# Mutating a minibinder against an Acinetobacter Rho N-terminal domain protein

The target is the Rho termination factor N-terminal domain-containing protein from Acinetobacter.

Target sequence: MEYKQVRANQKGFYNDRLIQEGEVFSVPEDQTALWFDDVESKQPESKNPFSSMNKEALIQAAVEQGIQLTGAETKAQIIELLTAE

Starting binder sequence: SGMELALFELVKTMSKEERQQVMSTVMVLVLDPDAKKDEERMLNNLRKVLSDEKVEKIRMIVDMAREMLKGESAETMMDRLKAVFKAADKANQ

The two are predicted to dock like this:
Amino acid sequence: MEYKQVRANQKGFYNDRLIQEGEVFSVPEDQTALWFDDVESKQPESKNPFSSMNKEALIQAAVEQGIQLTGAETKAQIIELLTAE
Amino acid sequence: SGMELALFELVKTMSKEERQQVMSTVMVLVLDPDAKKDEERMLNNLRKVLSDEKVEKIRMIVDMAREMLKGESAETMMDRLKAVFKAADKANQ
């Protein structure tokens, strides 16, 4: 059974669960919907691309991965969140 | 009930993909009280695949379900809504 990671682009309902906007969850590889997007699974191991990004780009990347930010985080903290998962 | 019949009649004519999209939206709007502030955005997203007439019927059905929740548990409402979509899936099989 093949599964993939997806990120909700709006609130949704899947497998008897309410899914929050930005949350990452697993679905069968062939499943699609308007309310979630595929997540790249092979890119998280690279740390160097994030080091060259400005803070606004880092914030957007964190939001795309479903990471909650307060807006007070430093670049280093955001990079750590992006690489720790 | 009138809510369940209206929902069934609406979604039985849709594709499997359309019904799954509608199920996700209806469940969120009915079961999550915090979702009211997102309602217009979520219904507008449905307009990418559904006519304005069908989206307005979905809005009516959500309003009916919210009124019914005043008299029953969220678990019961979830089960009732799931049964409607399950019946529509069988009707298309």

All structures and outcomes here reflect a computer model's reading of the interface, not laboratory measurements.

## D32N + D34E

D32N + D34E is predicted to be neutral, so the starting design remains the current lead. Binder Asp32, in a loop, and Asp34, in helix 3, both give up salt bridges to target Lys11. Binder Asp38 forms one instead, which may offset the loss.

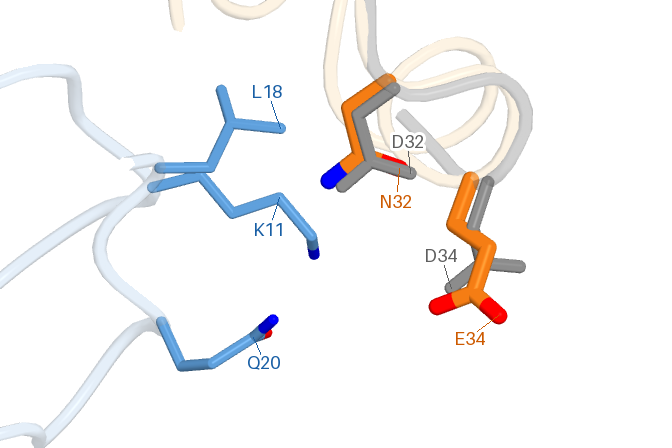
D32N + D34E near target Lys11, Leu18 and Gln20, with old side chains gray, new ones orange and target residues blue. Each close-up shows one of several predicted models, with close polar atoms joined by dashes; the discussion ignores those that don't recur across predictions.

## Q21F + S24R + M42E

Q21F + S24R + M42E comes out far behind in the prediction. In the lead's helix 2, Gln21 hydrogen-bonds to the target's Leu34 backbone, and Ser24 to its Phe13 backbone and Trp35; binder Met42 rests against target Lys11. The variant cannot be placed reliably, so crowding by the larger phenylalanine and arginine is only a possible cause.

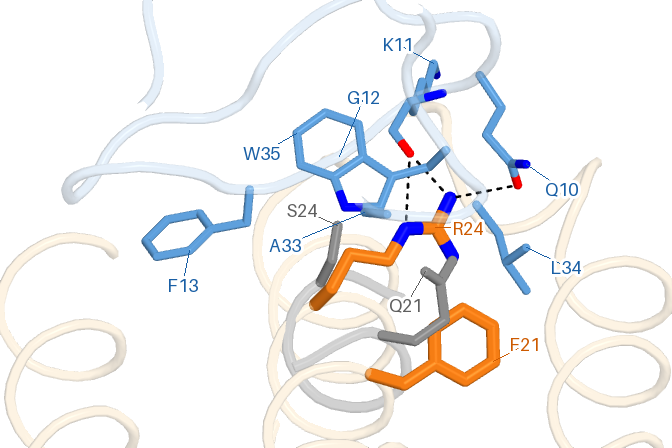
Q21F + S24R near target Phe13, Leu34 and Trp35.

## D32H + M42D

D32H + M42D is predicted to be deleterious. It removes both the Asp32 carboxylate and the Met42 nonpolar surface that the binder presents to target Lys11. Without a dependable model of the complex, their effects cannot be separated.

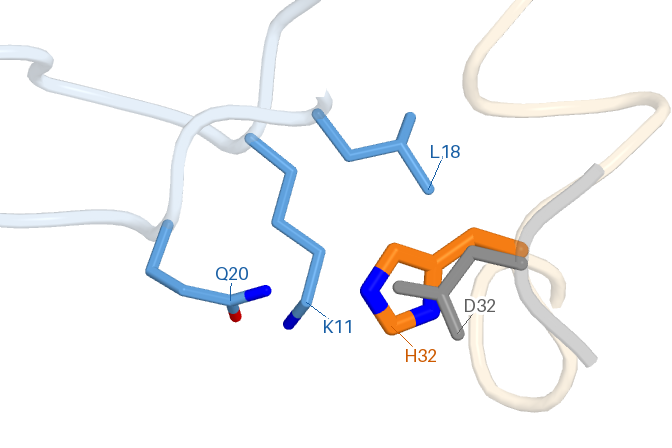
D32H beside target Lys11, Leu18 and Gln20.

## M27Y + R41N

The prediction puts M27Y + R41N behind the current lead. Binder Met27 normally lies against target Phe13, while Arg41 in helix 3 pairs with target Glu21. The new arrangement is uncertain, but uncharged asparagine cannot preserve that salt bridge.

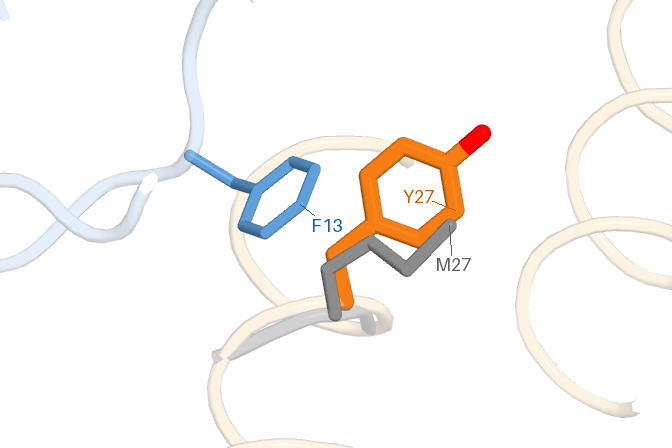
M27Y beside target Phe13.

## D32N + D38R + R41L

D32N + D38R + R41L is predicted to be strongly deleterious, and no convincing complex emerges. The binder loses charges that paired with target Lys11 and Glu21. Its Asp38, which reached Lys11 when D32N was tolerated earlier, also turns positive and may repel that lysine.

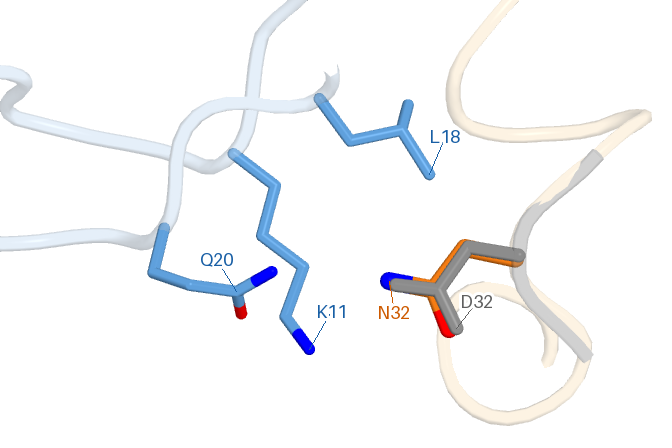
D32N near target Lys11, Leu18 and Gln20.

## Q21N + N45T

Q21N + N45T comes out ahead in the prediction and becomes the current lead. Binder Asn21 keeps the hydrogen bond to the target's Leu34 backbone and adds packing against its Ala33. In helix 3, Thr45 still hydrogen-bonds to target Gln10 and now also nestles against Gln10 and Leu34.

Threonine's hydroxyl and methyl groups suit this partly polar, partly greasy patch. The added packing at the two sites plausibly outweighs the loss of binder Asp34's salt bridge to target Lys11.

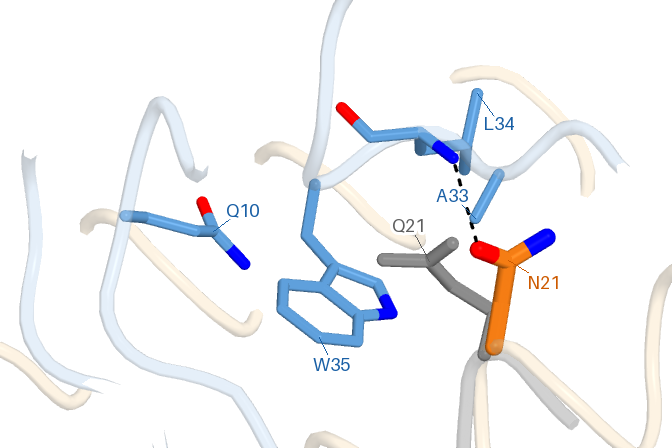
Q21N near target Ala33, Leu34 and Trp35.

## V28E + T45V

V28E + T45V falls behind the new lead in the prediction. Binder Val45 still touches target Leu34 but lacks the hydroxyl that bonded to Gln10. Binder Glu28 lies against target Lys11 and Gly12 as valine did, gaining no salt bridge. Either the lost bond or the unpaired charge could be responsible, despite some new packing elsewhere.

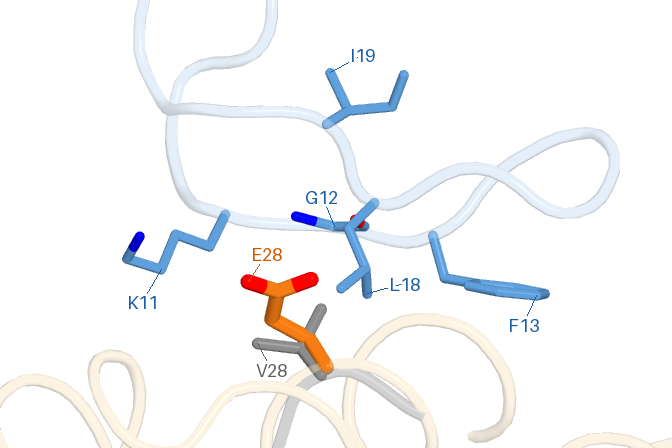
V28E near target Lys11, Gly12 and Phe13.

## M42Q + K48Q + V49I

M42Q + K48Q + V49I comes out level in the prediction and is not kept. Along binder helix 3, Gln42 gains hydrogen bonds to target Gln10 and the Lys11 backbone, Gln48 grazes target Leu34, and Ile49 preserves valine's packing there. The new bonds may merely repay the cost of displacing water.

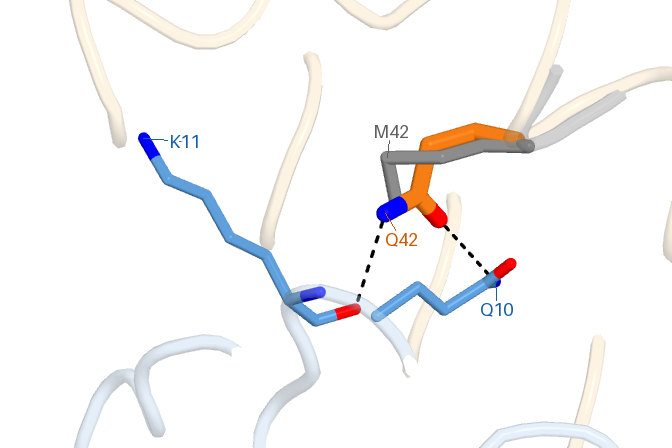
M42Q beside target Gln10 and Lys11.

## M27D + V28I + R41Y

For M27D + V28I + R41Y, the predicted effect is strongly deleterious. The binder now has a charge where Met27 covered target Phe13, extra bulk where Val28 met target Gly12, and no arginine for target Glu21. Any of these could matter, but the modelled placement is too uncertain to tell.

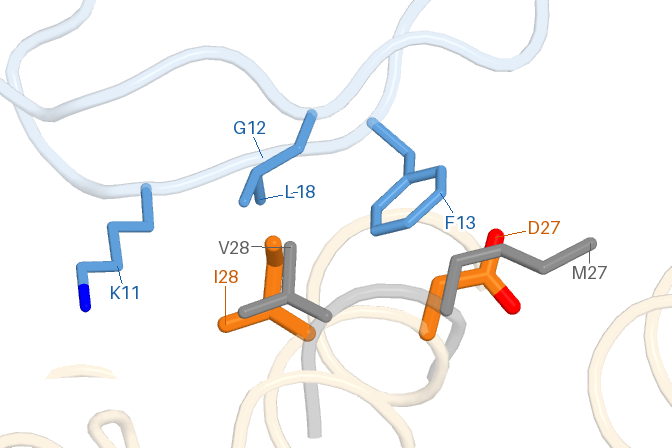
M27D + V28I near target Lys11, Gly12 and Phe13.

## E17L + Q20R + L46V

E17L + Q20R + L46V comes out behind in the prediction. Binder position 17 still only brushes target Thr32, binder Arg20 settles against target Gln31, and binder Val46 loses leucine's faint contact with target Leu34. These small changes do not explain the result.

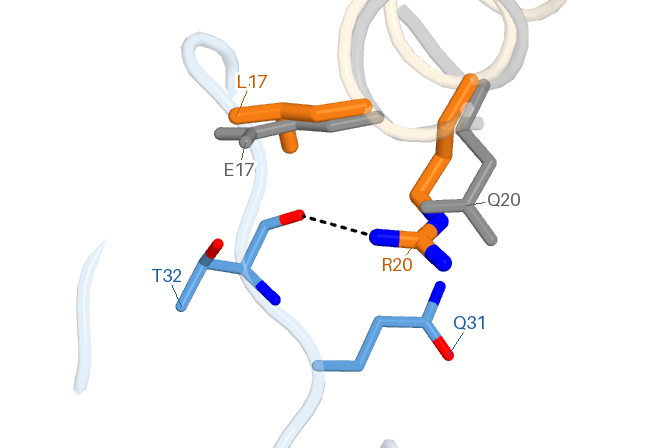
E17L + Q20R near target Gln31 and Thr32.

## Q20N + M27Y + D32N

Q20N + M27Y + D32N is predicted to be deleterious. Binder Asn20 loses marginal contacts, Tyr27 still meets target Phe13, and binder Asp38 again takes over the salt bridge to target Lys11. The contacts offer no clear cause; both variants carrying M27Y fare poorly, but neither isolates it.

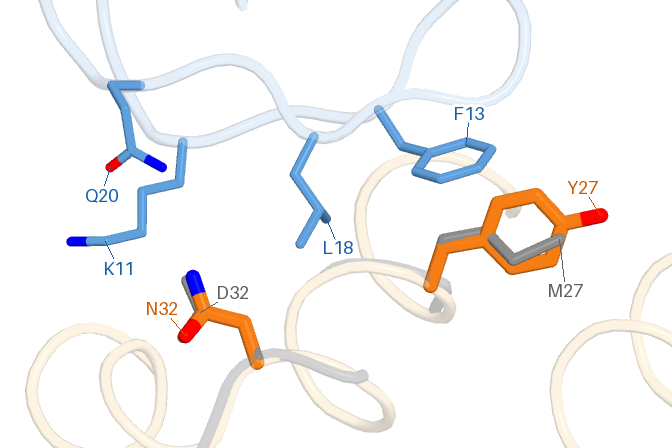
M27Y + D32N near target Lys11, Phe13 and Leu18.

## E4P + E75K + M78K

E4P + E75K + M78K is predicted to be beneficial, and all three mutations enter the current lead. In binder helix 5, Lys78 retains methionine's packing against target Phe13 and adds a salt bridge and a backbone hydrogen bond with target Asp16.

Lysine's hydrocarbon stem and charged tip suit an aromatic ring beside an acid. Binder positions 4 and 75 make no lasting target contact, so M78K is the likeliest contributor, though it is not tested alone.

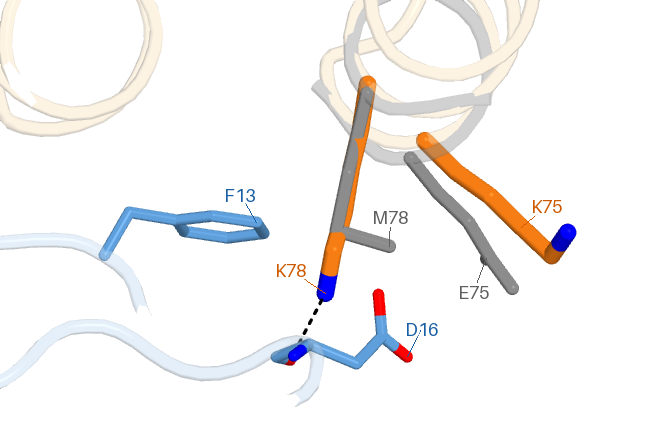
E75K + M78K, shown with target Phe13 and Asp16.

## A83K + K90L

A83K + K90L is neutral in the prediction, leaving the lead unchanged. Neither helix 5 position engages the target before or after mutation, which probably explains the tolerance.

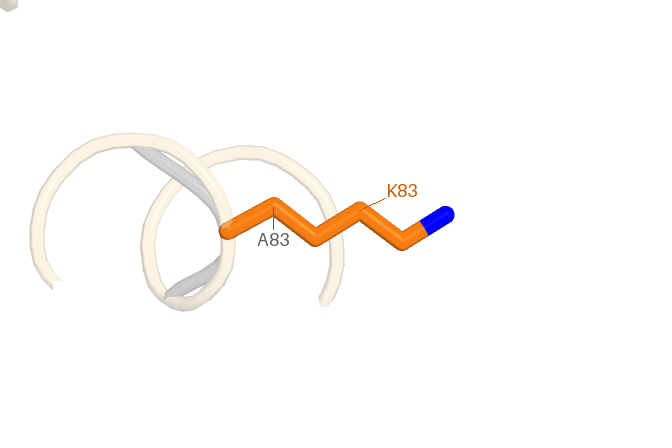
A83K, with no target residue close enough to draw.

## Q20E + S51D

Q20E + S51D ties with the current lead in the prediction and is set aside. Binder Gln20 only skims target Gln31 and several nearby residues, and glutamate keeps just the Gln31 contact. Binder loop position 51 stays out of the interface, so little seems at stake.

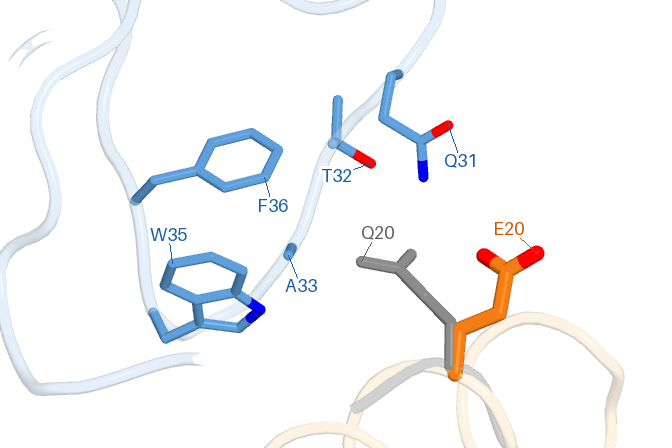
Q20E near target Gln31, Thr32 and Trp35.

## M23K + K48Q + A74K

M23K + K48Q + A74K is predicted to be neutral and is not carried forward. Binder Lys23 leans on target Phe13 as methionine did, presumably through its hydrocarbon stem. Binder Gln48 only grazes target Leu34, and position 74 has no stable partner.

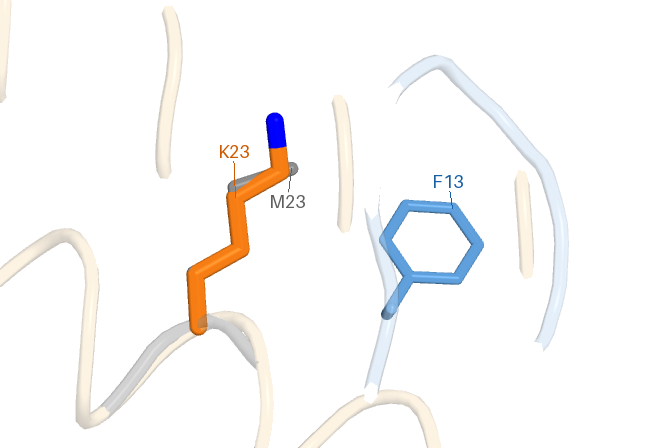
M23K beside target Phe13.

## S24D + M42F

The prediction places S24D + M42F behind the current lead. Binder Asp24 keeps the hydrogen bond to target Trp35 but loses the one to the Phe13 backbone, perhaps because a carboxylate cannot donate as serine does. Binder Met23 also leaves Phe13, and binder Lys78 loses its bond to the target's Asp16 backbone. New packing of binder Phe42 against target Gln10 and Lys11 apparently does not compensate.

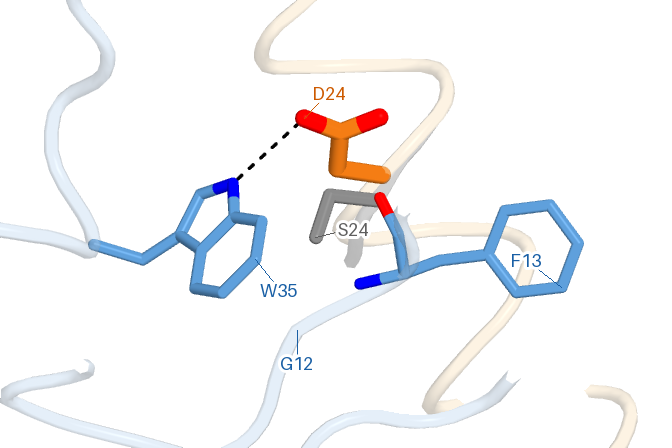
S24D near target Gly12, Phe13 and Trp35.

## S24F + R41S + K78R

S24F + R41S + K78R comes out far behind in the prediction, with no trustworthy bound arrangement. The binder loses the Ser24 hydroxyl and Arg41's links to target Glu21 and the Asn9 backbone. These losses seem likelier causes than K78R, which preserves the charge that faced target Asp16.

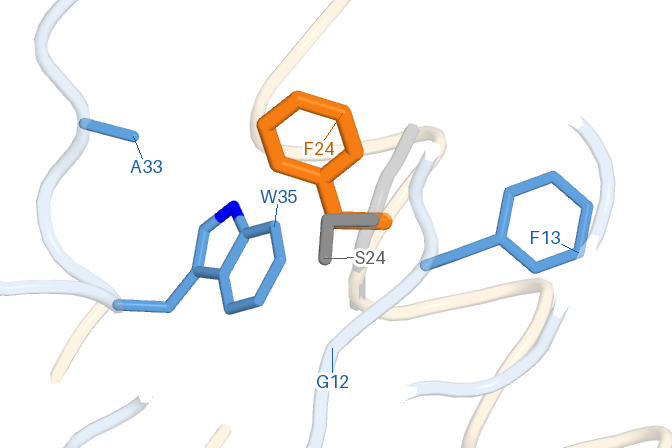
S24F near target Phe13, Ala33 and Trp35.

## Q21N + N45T + E4P + E75K + M78K: the final design

The best design carries these five mutations and comes out far ahead of the start, with a confidently predicted interface.

Final binder sequence: SGMPLALFELVKTMSKEERQNVMSTVMVLVLDPDAKKDEERMLNTLRKVLSDEKVEKIRMIVDMAREMLKGESAKTMKDRLKAVFKAADKANQ

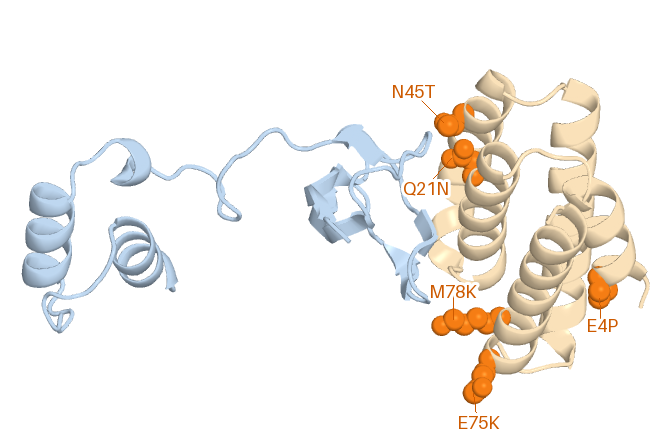
The final complex, with the target pale blue, the binder pale orange and side chains that differ from the start as orange spheres.

## What this target wants from a binder

On binder helix 2, the predictions favor a small hydroxyl side chain at 24, bonding to target Trp35 and the Phe13 backbone. Around it, binder Met23 and Met27 cover Phe13, with lysine tolerated at 23. Binder Val28 fits against target Lys11 and Gly12, and binder Asn21 against target Ala33 and Leu34. On helix 3, Thr45 combines packing with a hydrogen bond to target Gln10, while valine or isoleucine at 49 covers target Leu34.

Complementary charges complete the favored interface: binder Arg41 for target Glu21, binder Lys78 and Lys82 for target Asp16, and acids for target Lys11. Binder Asp32 and Asp34 both fill that last role in the final model, though Asp38 can apparently substitute.

The predictions argue against bulk or charge at binder position 24, aspartate or tyrosine at 27, acids at 28 or 42, and removing Arg41 or the Thr45 hydroxyl. Each warning rests on combined mutations, so the individual costs remain inferences.